# Shaping a nanobody to the surface of a HigB-like toxin

The surface covered by this nanobody, on a HigB-like toxin from Pseudomonas, consisted of helices and the loops beside them. Acidic side chains lay there among nonpolar ones, and the binder reached them with all three of its CDR loops and part of its framework. The structures and binding effects described here were all computed, and none was measured.

Target sequence: MLTSKSFKSKALKRLNSGDVSKVHPDHVEVIQDILAIMKATSALQDVDLPGMRLHSWKGGGDKKAKTWSLDVSGNFRLLFKHDKETGLFYDLDYDDPH

Starting nanobody: QVQLVESGGGMVQPGGSLRLSCAASGFTVGSVIMSWVRRAPGKGPEWVSTIFASSGFTSYADSVKGRFTISRDNAKNTLYLQMNSLKPEDTALYYCTARILVTVGGVVRAKTYWGQGTQVTVSS

Predicted structure:
Amino acid sequence: MLTSKSFKSKALKRLNSGDVSKVHPDHVEVIQDILAIMKATSALQDVDLPGMRLHSWKGGGDKKAKTWSLDVSGNFRLLFKHDKETGLFYDLDYDDPH
Amino acid sequence: QVQLVESGGGMVQPGGSLRLSCAASGFTVGSVIMSWVRRAPGKGPEWVSTIFASSGFTSYADSVKGRFTISRDNAKNTLYLQMNSLKPEDTALYYCTARILVTVGGVVRAKTYWGQGTQVTVSS
Repeated sequence: MLTSKSFKSKALKRLNSGDVSKVHPDHVEVIQDILAIMKATSALQDVDLPGMRLHSWKGGGDKKAKTWSLDVSGNFRLLFKHDKETGLFYDLDYDDPH
Repeated sequence: QVQLVESGGGMVQPGGSLRLSCAASGFTVGSVIMSWVRRAPGKGPEWVSTIFASSGFTSYADSVKGRFTISRDNAKNTLYLQMNSLKPEDTALYYCTARILVTVGGVVRAKTYWGQGTQVTVSS
């Protein structure tokens, strides 16, 4: 599930409300498809899409919550956290980590 | 009710071509994320290609880029994989998959549906 507070990235927040101008054009539709799944489900494994290599992200997580990563393309990643109790996806970020 | 039926596999020589088909029923092909996944003898599943929902954006594993093309025909409700310049390493059972939102016991989940697979054998 997503809320208006789920987005760490302003670009992703704008994309979620229909403003595609801040996201690389090649990534817009891929990210929109992922967001649609996150809005509909409470389960982390439901975003484990073929070819996107869902895994824990060592460089971006804080000490209190694990950060997850999906490969969008080449060097670009969709980063997020997931709360098992509420089913909320949060701290959504869109990044080229190093 | 959801069914995926692959066809078009067979035996070909290295450098040859095949076109795989995946006939879908119980959903509209253009409305969901669909992928091709292959399983070589003695190995786990390997992702090959994905076509995204209504946008039709496509992505490929590095091992098949430039040789394979994923496509769909929404009127025929069918997914395709055009395989060119085939190599012995492409020998595998090829599966069509679809990721579909379903409601089970009042809870929405994304469920992955698999076809039976179609065999591709590349040997001289």

Residues are numbered sequentially along each chain, without an antibody numbering scheme. Each mutant was made from, and compared with, the working design, meaning the best one up to that point.

## CDR2 and the acidic helices

The first replacement, A53T in CDR2, was far superior by the score. Alanine had hydrogen-bonded to target D33 through its backbone alone. Threonine kept that bond, added one from its side chain and rested against D33, while binder S54 and G56 gained backbone bonds to target E29. A small hydroxyl-bearing residue suits a carboxylate and may have settled the whole loop. T53 was carried forward.

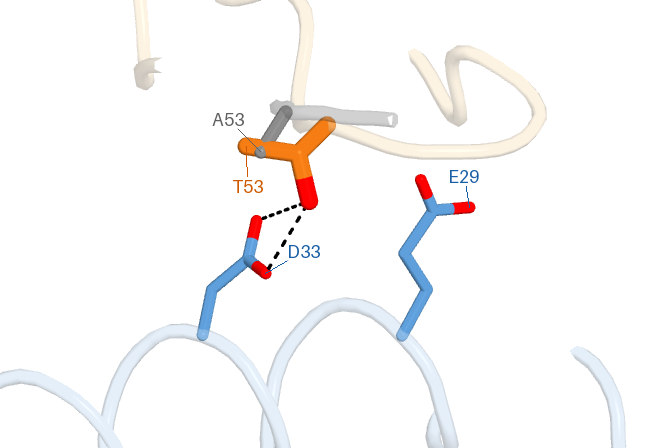
A53T beside target E29 and D33, with the old side chain gray, the new one orange and target residues blue. In every panel, a dashed line is a polar contact in that particular model; the text goes by what most predictions agree on, which may be fewer bonds.

Pairing S55R in CDR2 with R109W in CDR3 was predicted to be severely damaging. S55 had hydrogen-bonded to target E29, and R109 had formed a salt bridge with target D46. The mutant could not be placed reliably on the toxin. Tryptophan cannot make that bridge, a plausible cause, although neither replacement was isolated.

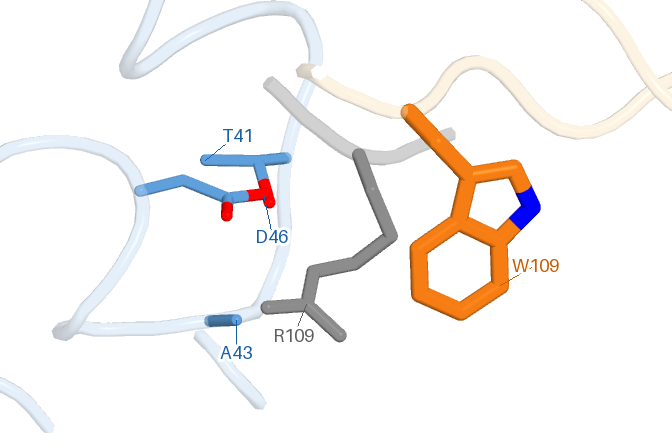
R109W near target T41, A43 and D46.

G56K, in CDR2, was inferior by the score. Glycine's backbone had bonded to target E29, whereas lysine found no lasting partner, and binder S54 and S55 also lost their backbone bonds to E29. New contacts elsewhere did not compensate. The turn may need glycine's flexibility more than a positive charge.

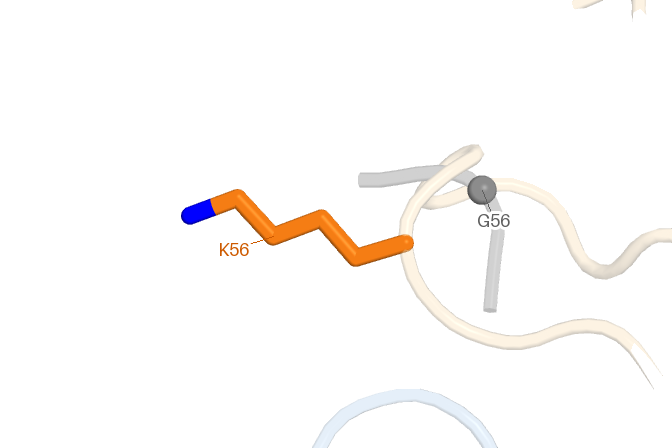
G56K, with the old binder laid onto the new pose and no target residue near enough to draw.

Together, S55G and F57Y in CDR2 were predicted to be advantageous, and both entered the working design. Glycine gave up serine's side-chain bond to target E29 but kept the backbone one. Tyrosine retained phenylalanine's contacts, including those with target D26 and V30, and also leaned on E29. Either a more flexible turn or the broader ring contact could have helped.

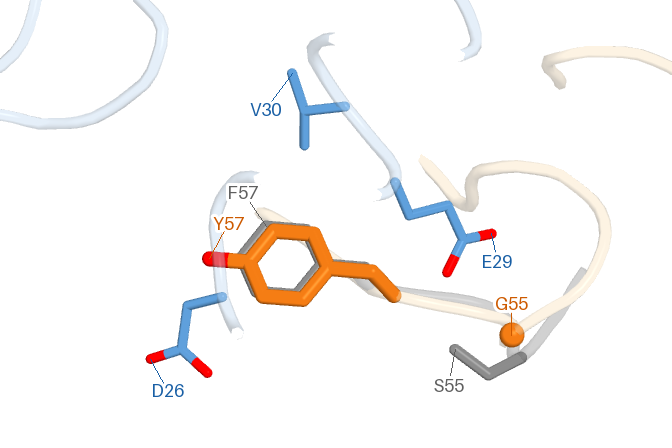
F57Y and S55G beside target D26, E29 and V30.

Y57N was predicted to be tolerated, leaving the score about level. Asparagine lost the ring's packing on target D26, E29 and V30, but kept the backbone bond to E29 and added a hydrogen bond to the backbone of D26. The exchange apparently balanced out, and Y57 stayed.

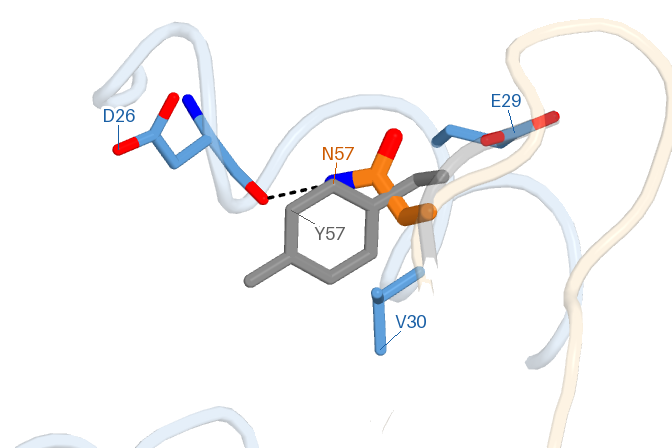
Y57N with target D26, E29 and V30.

## CDR3, CDR1 and the stretch from target A43 to P50

The mutant combining G55W and R109K was far inferior by the score. G55 had offered its backbone to target E29, and R109 had lain against target A43 and D46. No dependable complex emerged to show what followed. Lysine preserves the charge, so its different shape, the bulky tryptophan, or both may have been responsible.

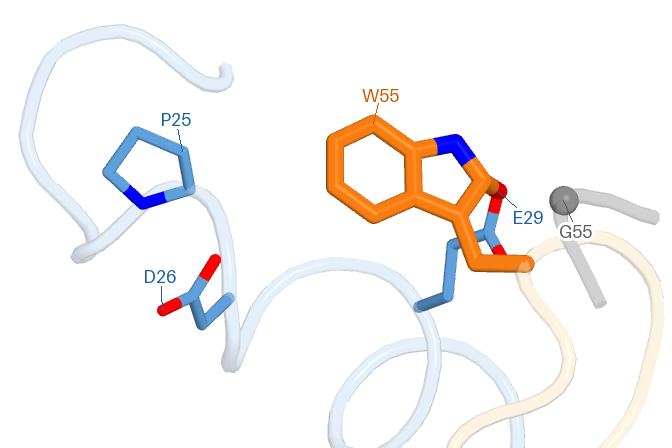
G55W near target P25, D26 and E29.

On its own, R109T was predicted to be strongly damaging. Threonine hydrogen-bonded to target D46 but lost the salt bridge and the packing against target A43 and D46. Across the interface, CDR2 also shed contacts with target E29. A short, neutral side chain seemed a poor substitute for arginine's reach and charge.

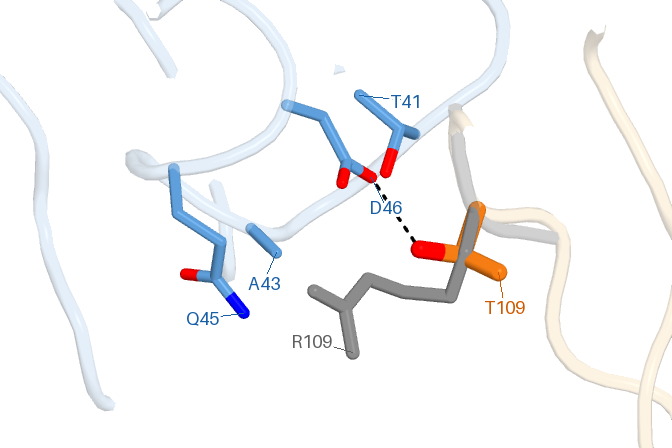
R109T with target T41, A43, Q45 and D46.

I33E in CDR1 with R99G in CDR3 gave a far inferior score. Both original residues had touched target L49, with binder I33 also meeting target D33 and R99 bonding to the backbone of target Q45 and D46. The mutant's placement was uncertain, but glutamate beside D33 could cause repulsion, and glycine could leave a gap.

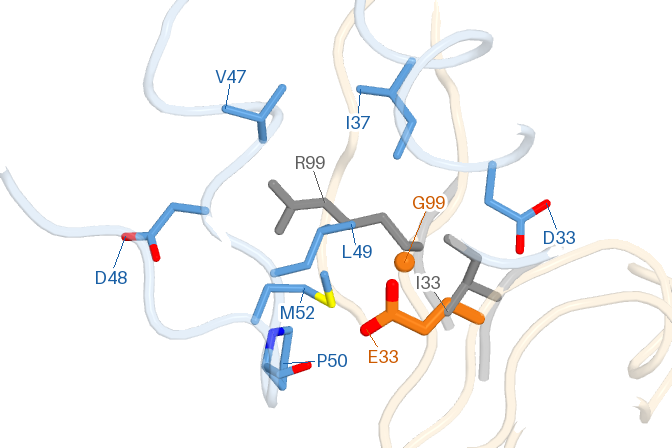
I33E and R99G amid target residues including D33, I37, L49 and P50.

The CDR1 replacements I33V and S35R were predicted to be highly damaging. I33 had rested on target D33 and L49, and S35 on target P50. With no trustworthy arrangement for the mutant, the cause stayed open: arginine may have crowded the proline, or valine may have fallen short of its neighbours.

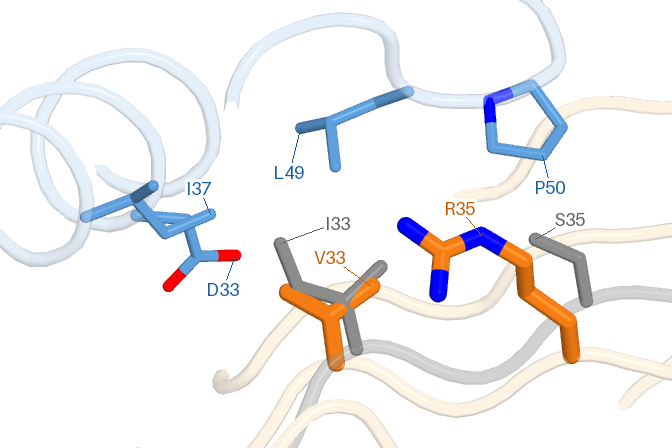
I33V and S35R with target D33, I37, L49 and P50.

## The nonpolar surfaces at target V30 and I37

By the score, F52N in CDR2 was far inferior. The phenyl ring had spread across target E29, V30 and D33, while asparagine only hydrogen-bonded to D33. Binder T53, S54 and G55 lost their backbone bonds to E29, though other hydrogen bonds appeared. The ring probably both covered the helix and braced the loop.

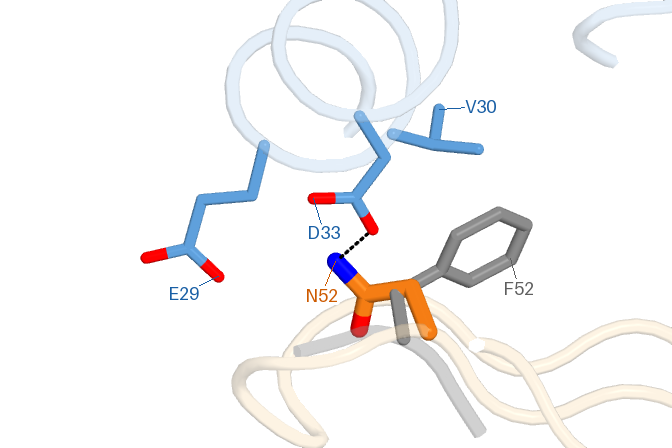
F52N against target E29, V30 and D33.

A mutant carrying G55R in CDR2 plus R99N, L101T and A110V in CDR3 was superior by the score and became the working design. R55 kept the backbone bond to target E29. V110 preserved alanine's contacts with target D46 and reached target I37, and binder S54 gained a side-chain bond to E29.

There were losses too. N99 touched only target L49, dropping arginine's bonds to the target backbone, T101 no longer met target A40, and binder V108 lost its bond to target T41. Valine's added nonpolar contact may have helped outweigh these, but no replacement could be credited alone.

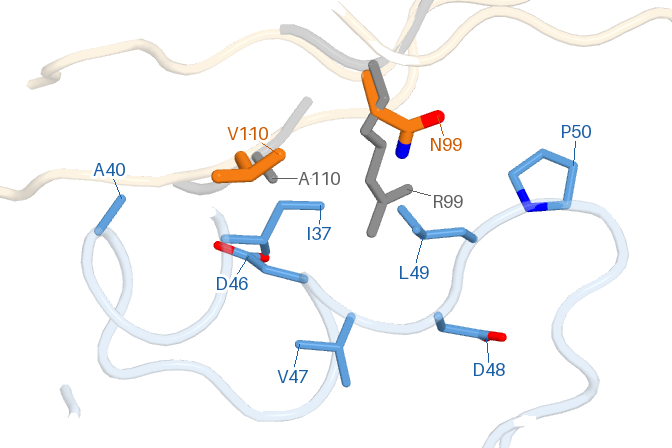
R99N and A110V among target residues including I37, A40, D46 and L49.

Combining S35G, T53N, R55K and V110L was predicted to be very damaging. The original residues had contacted target P50, D33, E29 and I37, respectively. All three CDRs changed and no convincing binding geometry was found, so the contacts could not identify a cause.

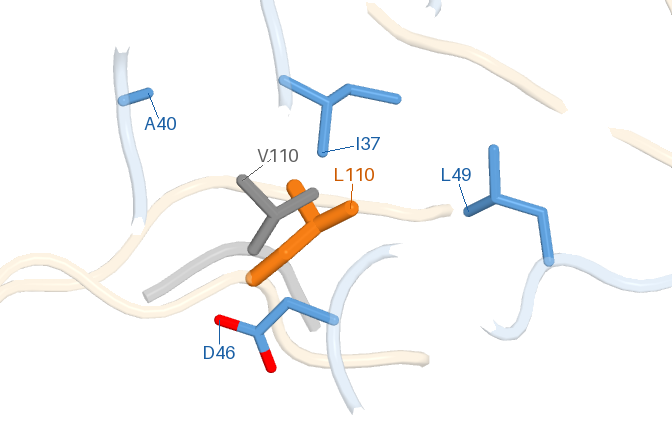
V110L near target I37, A40, D46 and L49.

F52T with G56S came out far inferior by the score. F52 had covered target E29, V30 and D33, and G56 had bonded to E29. The new complex was too uncertain to interpret, but the result agreed with the earlier single replacements of that ring and that glycine.

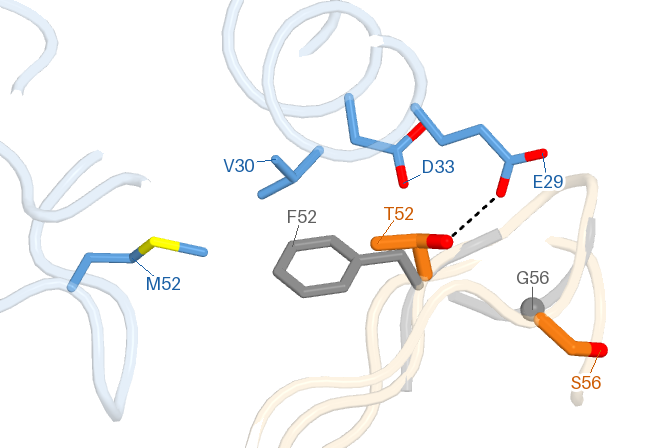
F52T and G56S with target E29, V30, D33 and M52.

## CDR3 around target D46

R109S, together with the reversion V110A, was predicted to be heavily damaging. The salt bridge and backbone bond to target D46 disappeared. Serine merely grazed target A40, and alanine only brushed target I37, T41 and D46. Since earlier working designs had accommodated alanine, losing arginine was the likelier problem.

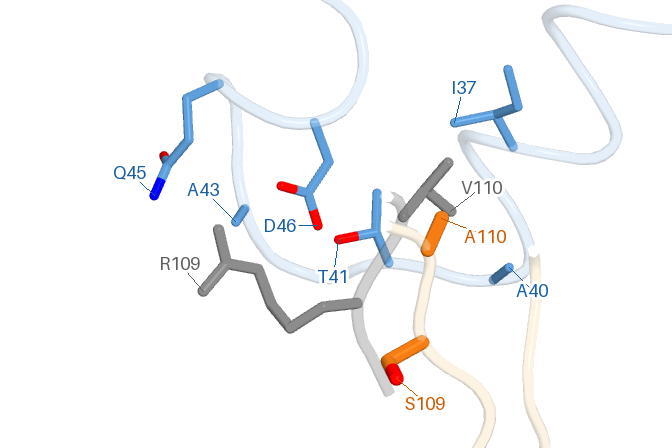
V110A and R109S beside target residues including I37, A40, A43 and D46.

The score placed the S54H and R109Q mutant as far inferior. Histidine lay against target E29 without serine's hydrogen bonds. Glutamine, long but uncharged, only skimmed target T41 and D46, where arginine had made its salt bridge. The binder thus appeared to loosen at both acidic residues.

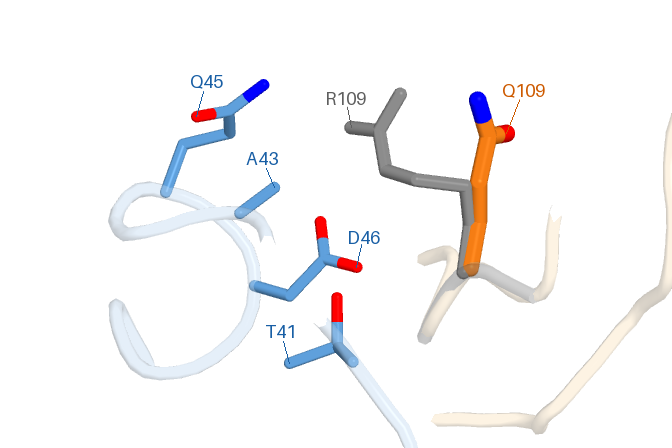
R109Q with target T41, A43, Q45 and D46.

S31N in CDR1 with V110F was predicted to be damaging. Binder position 31 had no persistent target contact before or after. Phenylalanine kept valine's contacts and added target A40 and T41, so the contacts did not explain the decline. The ring may have fitted only with strain.

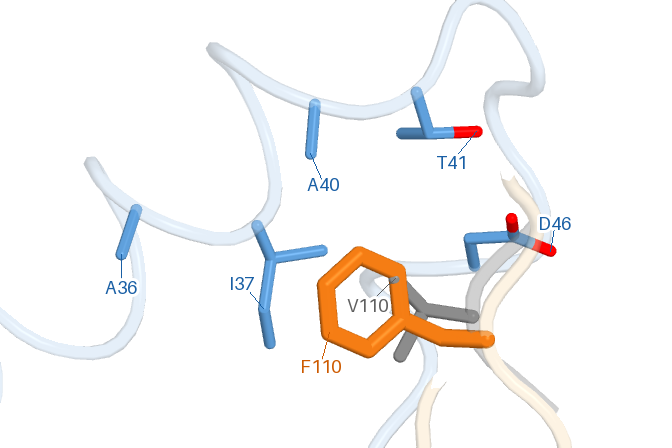
V110F among target A36, I37, A40, T41 and D46.

T53H plus V110D was much inferior by the score. T53 had hydrogen-bonded to target D33, and V110 had nestled against target I37 and D46. The mutant had no credible placement. Histidine may have been too large, while aspartate would bring negative charge next to a nonpolar residue and another acid.

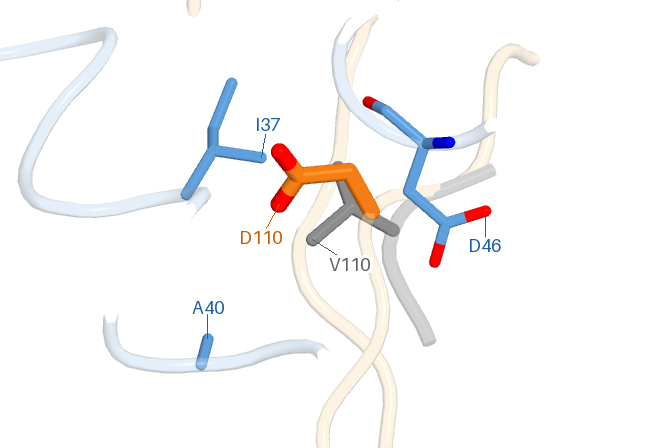
V110D laid onto the earlier design's pose, with target I37, A40 and D46.

## The whole interface

The best design overall was the mutant that introduced G55R, R99N, L101T and A110V. It differed from the start by A53T, S55R, F57Y, R99N, L101T and A110V, was far superior to it by the score, and had a confidently predicted interface.

Final nanobody: QVQLVESGGGMVQPGGSLRLSCAASGFTVGSVIMSWVRRAPGKGPEWVSTIFTSRGYTSYADSVKGRFTISRDNAKNTLYLQMNSLKPEDTALYYCTANITVTVGGVVRVKTYWGQGTQVTVSS

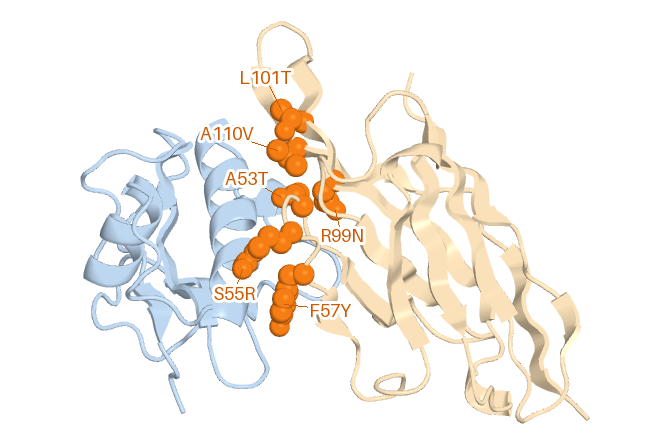
The whole final complex, with the target pale blue, the binder pale orange and side chains that differ from the start as orange spheres.

In CDR2, the predictions favored an aromatic ring at position 52 over target V30, threonine at 53 against target D33, and a turn presenting its backbone to target E29, with S54 and G56 retained. Positions 55 and 57 were more permissive: serine, glycine and arginine each served at 55, and tyrosine or asparagine at 57.

In CDR3, they favored arginine at 109 for the salt bridge to target D46 and a compact nonpolar residue at 110 near target I37. Binder I33, S35, N99, V108 and framework W47 completed the packing.

The predictions argued most directly against giving up F52, G56 or R109. Less certainly, because the replacements came in combinations, they also disfavored charge at binder positions 33, 35 and 110, and larger side chains at 53, 54 and 110.